# Recognizing a mixed surface on CutA with an antibody Fv

This site on the divalent-cation tolerance protein CutA, from an unclassified Campylobacter, poses a problem of mixed chemistry. Lysines and glutamates lie among aromatic rings and exposed backbone groups, spread over helices, strands and loops. An antibody must accommodate both signs of charge, cover nonpolar surface and supply partners for the polar groups it separates from water.

Target sequence: MIVLSTTASKKEAKALGKLLLEKRLVTCVQRLKIKSMYRWENTLCKAKEYLLILKTTKENLNELESIVKANHSYEVPQFVALKADFISKEYKKWLEKECKSVKNSKKNKA

Starting Fv: VH: QVQLKESGPGLVQPSQTLSLTCTVSGFSLTEYFVNWVRQATGRGLEWMGGVFTIVFTEYNSALKSRLTITRDTSKSQVFLKMHSLQSEDTATYYCARLVPTNPRIGYTFDAWGQGTTVTVSS VL: DIQMTQSPASLSASLGETVTIECRASEDISNKLAWYQQKPGKSPQLLIYNAKKLETGVPSRFSGSGSGTQYSLKINSLQSEDVASYFCQHSYDFPFTFGGGTKLELK

Structure prediction before any mutation:
């Protein structure tokens, strides 16, 4: 899974990315400085932001979203997950190995 | 009713460390941000910084080398510690609630404490 | 850092007059601008946010305008309780910065 989120500052993006890696909710965090345009209250708005590209497993999405929401300065933080149609075998093995195992966190459904 | 109150020493000597406490009521520090702003005669208002999340604290770059801002959400308190005080640090220090005005970035200070005047002795 | 330039630094006006205070940002701040009123001996109070929106309880004689880099605060029909200093502040990027202030006095 690829997850996209944004922050207002480089410092926030670094700190959030480090937290997610320390919790093993993601294997990789990539950051880009971006300029955004968006609509709000019938107005075109602009922002300077930092895009986070997070590499994770589907099983970690719920906890990942919860932690991002709790540790984000935005009122409505971006959290958009994209399913990868293809991942090279060795990359997928590394990604899954370095993410926390979710079998224990989801086994108690009943 | 939203309230913020600054407390701390009114008089401090040069080179000493300033410690201020902001006590809030009527809202939770887990849902709203509180930042520090100071006002010196002739220099206007200066944003100092604040805790935004557990992992994100931001400071004015002019002050960050000697400034630490922390909070205790269970006690509804925000703290300011600034070392190496000089006469130009004489100011009224405010804590103020920062609220979003935009779903991404955009904020305003909608509630202010009364301020506490700190004089760095001559 | 985004610099906020306020003008005038001081202003004298009579009751009932309309006054305008200007605020210029060193770059486009996309309407992420607030206006504060500070009465003598008091803490600042929010008047206007998002450049044009009145905070709850603010008299309708206050209005905000502008976009991009240029913003204005207008006080219609000046009242004696409007004697104060006025500050603009942006929140477009860190650090937040304030204008130098405008001291409004009665003639």
């Amino acid at each position: 899974m690829i997850v996209l989120s944004t922050t207002a500052s480089k410092k926030e993006a670094k700190a959030l990315g480090k937290l997610l890696l320390e919790k093993r909710l993601v294997t990789c965090v990539q950051r880009l400085k971006i300029k955004s345009m968006y609509r709000w209250e019938n107005t075109l708005c602009k922002a300077k932001e930092y895009l986070l590209i997070l590499k994770t497993t589907k099983e970690n999405l719920n906890e990942l979203e919860s932690i991002v929401k709790a540790n984000h300065s935005y009122e409505v933080p971006q959290f958009v997950a994209l399913k990868a149609d293809f991942i090279s075998k060795e990359y997928k093995k590394w990604l899954e190995k370095e993410c926390k195992s979710v079998k224990n966190s989801k086994k108690n459904k009943a | 009713q939203v309230q913020l109150k600054e407390s701390g020493p009114g008089l401090v000597q040069p080179s000493q460390t300033l410690s201020l406490t902001c006590t809030v009521s009527g809202f939770s520090l887990t849902e709203y941000f509180v930042n520090w702003v100071r006002q010196a005669t002739g220099r206007g208002l200066e944003w100092m910084g604040g805790v935004f999340t557990i992992v994100f604290t931001e400071y004015n770059s002019a002050l960050k080398s000697r400034l630490t801002i922390t909070r205790d959400t269970s006690k509804s308190q925000v703290f300011l510690k600034m070392h190496s005080l000089q006469s130009e640090d004489t100011a009224t220090y405010y804590c103020a609630r920062l609220v979003p005005t935009n779903p991404r970035i955009g904020y305003t200070f909608d509630a202010w404490g009364q301020g506490t005047t700190v004089t760095v002795s001559s | 850092d985004i610099q906020m330039t306020q003008s005038p630094a001081s202003l004298s006006a009579s009751l009932g007059e309309t006054v305008t205070i200007e605020c210029r940002a060193s770059e486009d701040i996309s309407n992420k601008l607030a206006w504060y009123q500070q009465k003598p001996g008091k803490s600042p109070q929010l008047l206007i946010y998002n450049a044009k929106k009145l905070e709850t309880g603010v008299p309708s004689r206050f209005s905000g305008s502008g976009s991009g880099t240029q913003y204005s605060l207008k006080i219609n029909s000046l009242q004696s309780e409007d004697v104060a200093s006025y500050f603009c502040q942006h929140s477009y990027d860190f650090p937040f910065t304030f204008g130098g202030g405008t001291k409004l006095e009665l003639k």

All structures and changes in binding described here are computed, and none has been checked by measurement. The prefixes H: and L: mark the antibody's heavy and light chains, and residues without a prefix belong to CutA. Numbering runs sequentially along each chain. Each design is made from, and compared with, the best design so far.

## CDR-H3 and the light chain at the target's strands

The first design changes H: asparagine 102 to aspartate in CDR-H3 and L: lysine 32 to glycine in CDR-L1. The asparagine rests against Tyr38 and hydrogen bonds to it, while the lysine bonds to the backbone of Lys46. Predicted binding is essentially unchanged, and the starting design stays. H:Asp102 now lies against Trp40, and L:Gly32 has no lasting contact. New backbone hydrogen bonds from CDR-H3 to Trp40 and Glu75 may offset the losses, which extend to contacts with Thr6, Ser9 and Lys48.

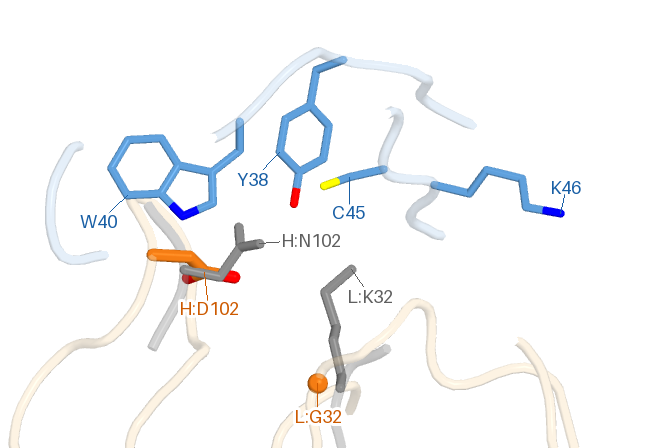
H: asparagine 102 to aspartate and L: lysine 32 to glycine near Tyr38, Trp40 and Lys46, with old side chains gray, new ones orange and target residues blue. In every panel, a dashed line is a polar contact in that particular model; the text follows the consensus of the predictions, so the two can differ.

Changing H: asparagine 102 to phenylalanine alone replaces the polar partner of Tyr38 with a ring. Computed binding goes down sharply, and the complex cannot be modelled reliably. Since aspartate is tolerated in the previous pair, the position probably suits a small polar side chain.

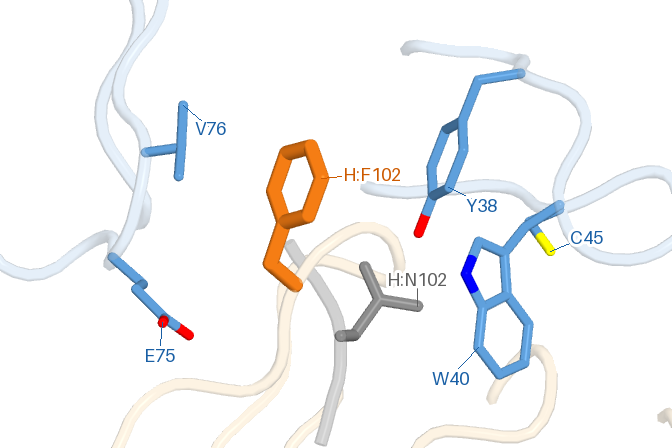
H: asparagine 102 to phenylalanine, near Tyr38 and Trp40.

The next design combines H: proline 100 to arginine with L: tyrosine 92 to threonine. The proline, in CDR-H3, meets Glu75, and the tyrosine, in CDR-L3, lies along Lys46, Ala47 and Lys48. The pair ranks far worse and yields no dependable structure. Lost loop rigidity or reduced coverage of the strand could be responsible.

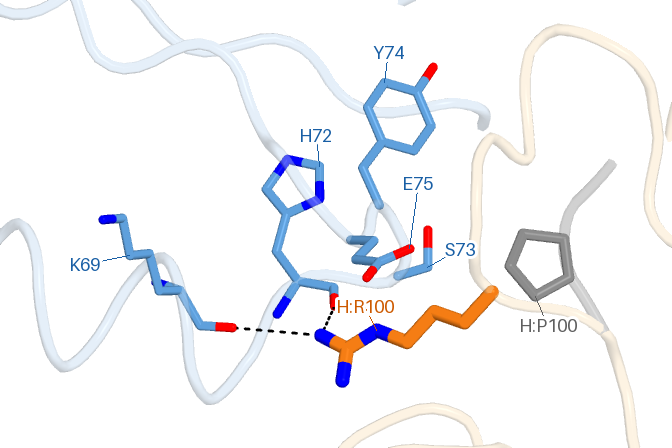
H: proline 100 to arginine, near Ser73, Tyr74 and Glu75.

Mutating H: threonine 101 to serine removes a methyl group from a CDR-H3 residue that only grazes Trp40. The design ranks about the same and is not kept. Serine makes equally faint contact, suggesting that the methyl contributes little.

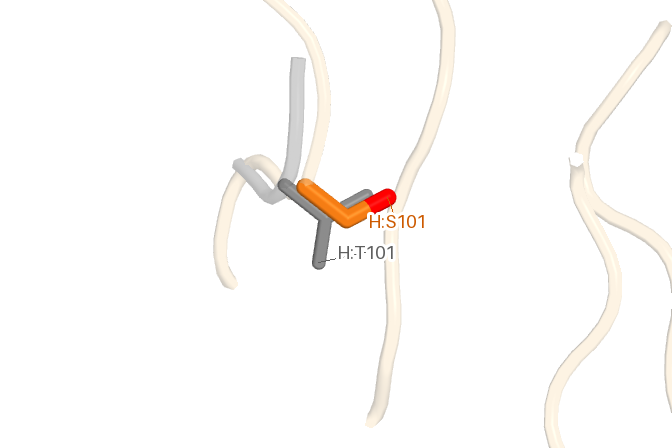
H: threonine 101 to serine, with no target residue near enough to draw.

In CDR-L1, L: serine 30 to tyrosine accompanies L: asparagine 31 to tyrosine. The serine touches Lys46 and hydrogen bonds to its backbone, whereas the asparagine just brushes Thr43. This design comes out far behind in the prediction. Its placement is uncertain, but adjacent large rings may crowd a loop that runs close to the target's strand.

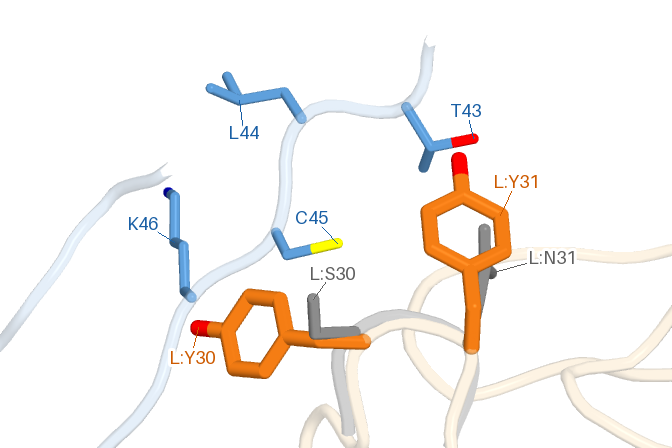
L: serine 30 to tyrosine and L: asparagine 31 to tyrosine, beside Thr43 through Lys46.

## CDR-H2 and the middle of CDR-H3

Another pair is H: phenylalanine 52 to leucine, in CDR-H2, and H: proline 103 to leucine, in CDR-H3. The phenylalanine leans on Ser73, and the proline fits against Trp40 and Val76. Predicted binding is greatly reduced, with no trustworthy model of the new contacts. Both replacements are hydrophobic, so shape or backbone restraint seems to matter at one position at least.

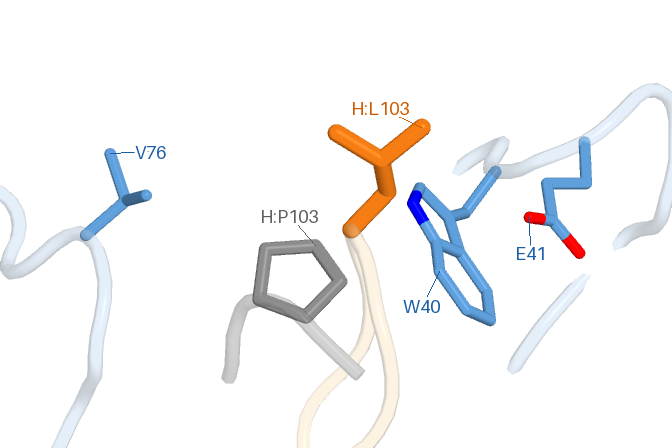
H: proline 103 to leucine, laid onto the earlier design's pose near Trp40, Glu41 and Val76.

H: phenylalanine 56 to isoleucine comes together with L: lysine 53 to arginine. The CDR-H2 ring covers the helical residues Lys11 and Glu12, and the CDR-L2 lysine forms a salt bridge with Glu41. The design ranks far worse, and its geometry is unresolved. Isoleucine's branching near the backbone or arginine's broader charged group may fit poorly, but their effects cannot be separated.

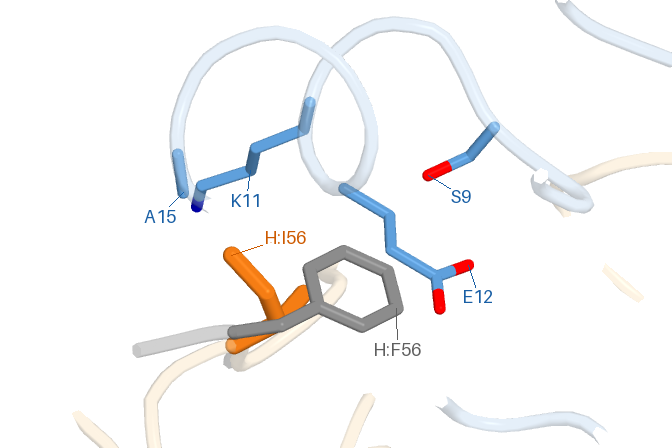
H: phenylalanine 56 to isoleucine, near Lys11, Glu12 and Ala15.

The single mutation H: arginine 104 to phenylalanine alters a CDR-H3 residue that hydrogen bonds to Thr6, lies against Tyr38, Glu49 and Tyr74, and forms a salt bridge with Glu49. It is predicted to diminish binding. No reliable arrangement emerges, though a likely cause is that a neutral ring cannot balance the glutamate's charge.

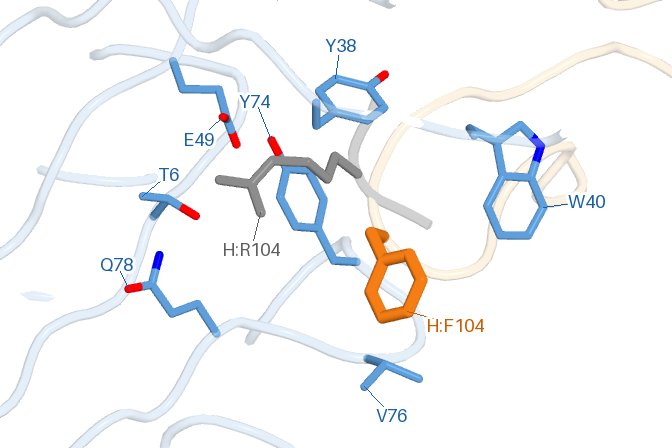
H: arginine 104 to phenylalanine, among Thr6, Tyr38, Glu49 and Tyr74.

Combining H: phenylalanine 56 to glutamine with H: proline 100 to serine puts polar groups in place of the ring on Lys11 and Glu12 and the proline on Glu75. Computed binding goes down steeply, leaving the contacts undefined. Reduced nonpolar contact and a looser CDR-H3 are both plausible causes.

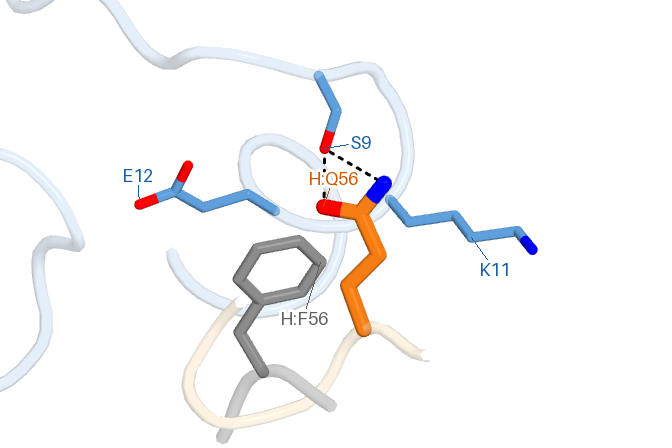
H: phenylalanine 56 to glutamine, near Ser9, Lys11 and Glu12.

Next come H: proline 103 to tyrosine, at the contact with Trp40 and Val76, and L: serine 30 to valine, at the hydrogen bond to the Lys46 backbone. The design falls far behind in the prediction and cannot be placed with confidence. Valine lacks serine's hydroxyl, and tyrosine is much bulkier than proline, so either might disturb the fit.

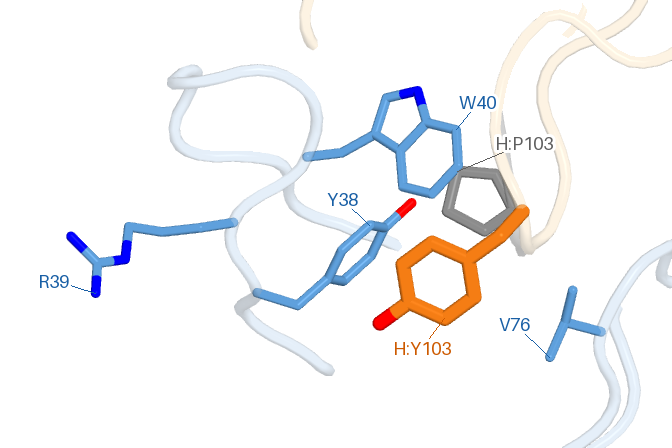
H: proline 103 to tyrosine, near Tyr38, Trp40 and Val76.

H: phenylalanine 56 to leucine, over Lys11 and Glu12, is paired with L: aspartate 93 to asparagine, at a CDR-L3 position that scarcely reaches Ala8 and Lys48. Predicted binding is about the same, so the starting design remains the best so far. H:Leu56 keeps the ring's partners, while L:Asn93 makes no persistent contact. H:Pro103 gains a backbone hydrogen bond with Glu75, but the H:Glu58 salt bridge to Lys11 is lost, as are CDR-L3 contacts with Lys48 and Ser9. Leucine appears able to cover the helix in this setting.

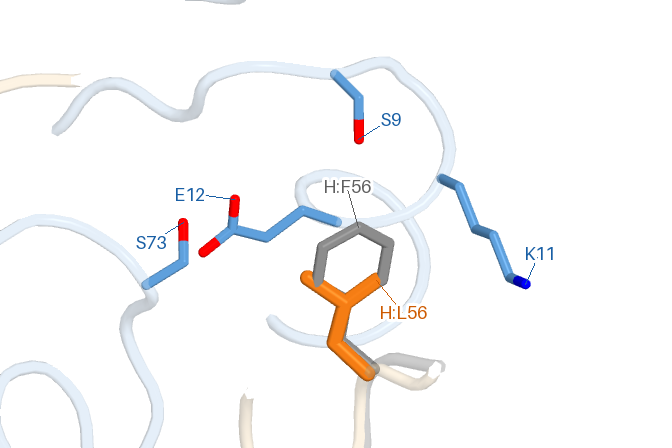
H: phenylalanine 56 to leucine, near Lys11 and Glu12.

The same mutation, H: phenylalanine 56 to leucine, now accompanies H: tyrosine 107 to phenylalanine. This CDR-H3 tyrosine hydrogen bonds to the backbone of Ser73. The design ranks worse, and its binding mode is unclear. Because leucine is tolerated in the preceding design, suspicion falls on the missing hydroxyl, although that mutation is not tested alone.

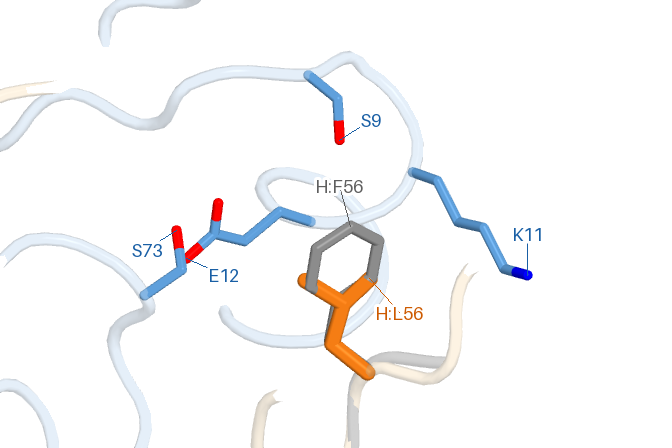
H: phenylalanine 56 to leucine, with Ser9, Lys11, Glu12 and Ser73.

## Around Glu49, Ser73 and Ser9

Changing H: arginine 104 to lysine alters the charged group that pairs with Glu49 and bonds to Thr6, beside Tyr38 and Tyr74. Predicted binding is improved, and this becomes the best design so far. Lysine gives up the Thr6 bond but retains the salt bridge and both tyrosine contacts, and H:Pro103 gains a backbone hydrogen bond with Glu75. Taken with the phenylalanine result, this suggests that positive charge matters here and that a slimmer cation lets the loop settle better.

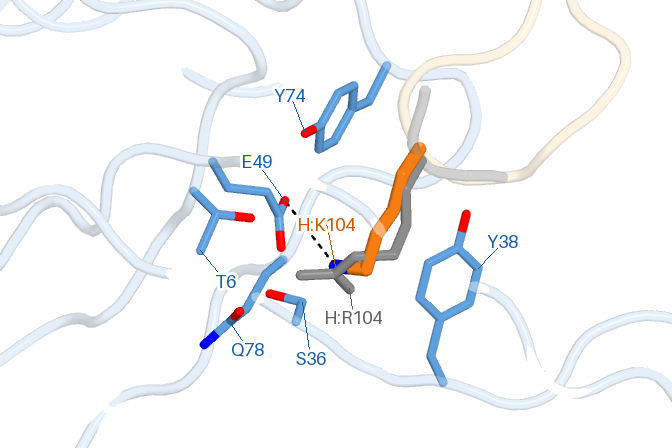
H: arginine 104 to lysine, among Thr6, Tyr38, Glu49 and Tyr74.

With H:Lys104 in place, the next design adds H: phenylalanine 33 to arginine in CDR-H1 and H: isoleucine 105 to glutamine in CDR-H3. The old residues rest on Ser73 and Ala8, respectively. The design comes out ahead in the prediction, and both mutations are carried forward. H:Arg33 still touches Ser73 and adds a hydrogen bond to its backbone, H:Gln105 stays on Ala8, and H:Thr53 takes over from H:Phe52 against Ser73. The new hydrogen bond may explain the gain, but neither mutation is isolated.

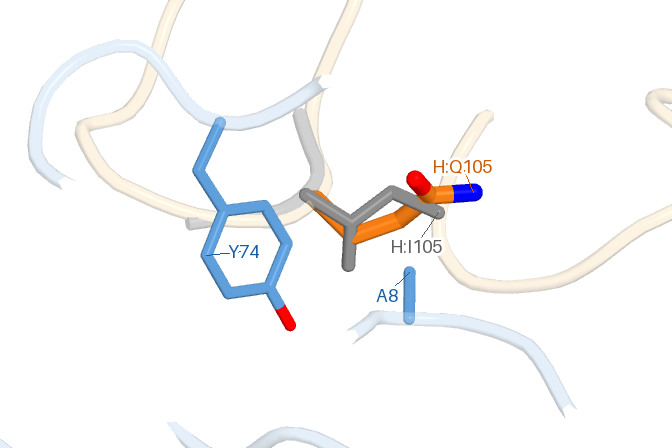
H: isoleucine 105 to glutamine, near Ala8 and Tyr74.

On that background, H: proline 100 to tyrosine and H: glutamine 105 to methionine replace the residues touching Glu75 and Ala8. Computed binding goes down by a large margin, and neither is kept. H:Tyr100 spreads over Ser73, Tyr74 and Glu75 and bonds to the Ser73 backbone, while H:Met105 remains on Ala8. H:Arg33 also bonds to the His72 backbone, and H:Phe52 returns to Ser73. These added contacts do not explain the result, which may instead reflect the loss of proline's restraint on the loop.

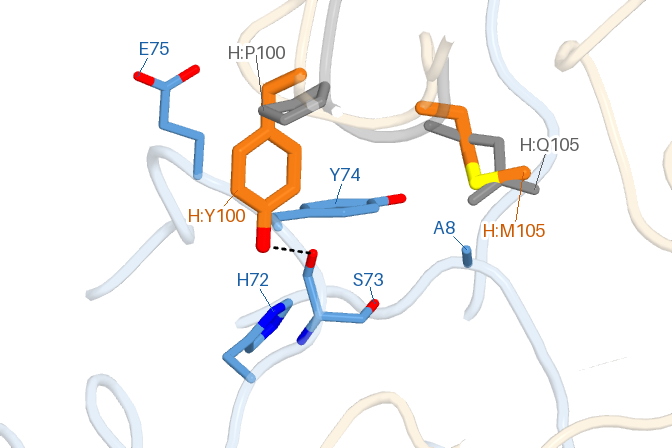
H: proline 100 to tyrosine and H: glutamine 105 to methionine, near Ala8, Ser73, Tyr74 and Glu75.

H: isoleucine 54 to glutamate in CDR-H2 is combined with L: phenylalanine 94 to tyrosine in CDR-L3. The isoleucine only skims Asn71, and the phenylalanine sits against Ser9. The pair is predicted to boost binding and is kept. H:Glu54 and L:Tyr94 make the same contacts as their predecessors, so the contacts offer no explanation. More polar side chains may simply suit these positions if they are partly exposed to water.

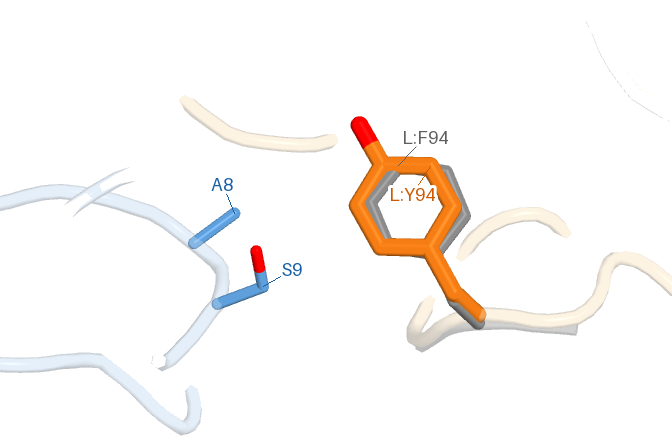
L: phenylalanine 94 to tyrosine, near Ala8 and Ser9.

## The interface as a whole

The best design overall carries H:Arg33, H:Glu54, H:Lys104, H:Gln105 and L:Tyr94. It ranks far better than the start, and its interface is predicted with confidence.

Final Fv: VH: QVQLKESGPGLVQPSQTLSLTCTVSGFSLTEYRVNWVRQATGRGLEWMGGVFTEVFTEYNSALKSRLTITRDTSKSQVFLKMHSLQSEDTATYYCARLVPTNPKQGYTFDAWGQGTTVTVSS VL: DIQMTQSPASLSASLGETVTIECRASEDISNKLAWYQQKPGKSPQLLIYNAKKLETGVPSRFSGSGSGTQYSLKINSLQSEDVASYFCQHSYDYPFTFGGGTKLELK

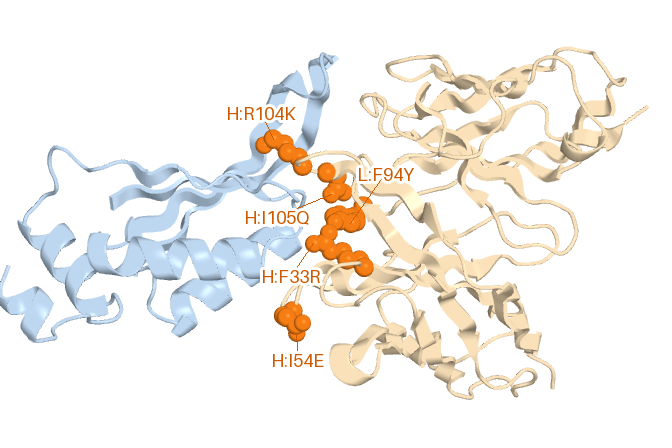
The whole final complex, with CutA pale blue, the antibody pale orange and side chains that differ from the start as orange spheres.

At the core, the predictions favor a slender cation at H:104, paired with Glu49 beside Tyr38 and Tyr74, and a small polar residue at H:102. They also favor keeping H:Pro100 against Glu75 and H:Pro103 against Trp40 and Val76. Every design that replaces either proline ranks far worse, although each carries a second mutation. The Ser73 backbone appears best served by hydrogen bond donors such as H:Arg33 and H:Tyr107.

Around this core, the favored model covers the helix with H:Val55 and H:Phe56, with leucine a possible substitute for the ring. A small L:Ser30 bonds to the Lys46 backbone, and aromatic residues at L:92 and L:94 cover the adjoining strand residues and Ser9. Charges are complementary: H:Glu58 meets Lys11, L:Asp28 meets Lys46, L:Glu27 and L:Asp93 meet Lys48, and L:Lys53 meets Glu41.

The predictions argue against phenylalanine at H:102 or H:104, paired bulky rings at L:30 and L:31, and probably removal of the H:Tyr107 hydroxyl. They favor matched charges, satisfied backbone groups and a preserved CDR-H3 shape over larger side chains that merely touch more of the target.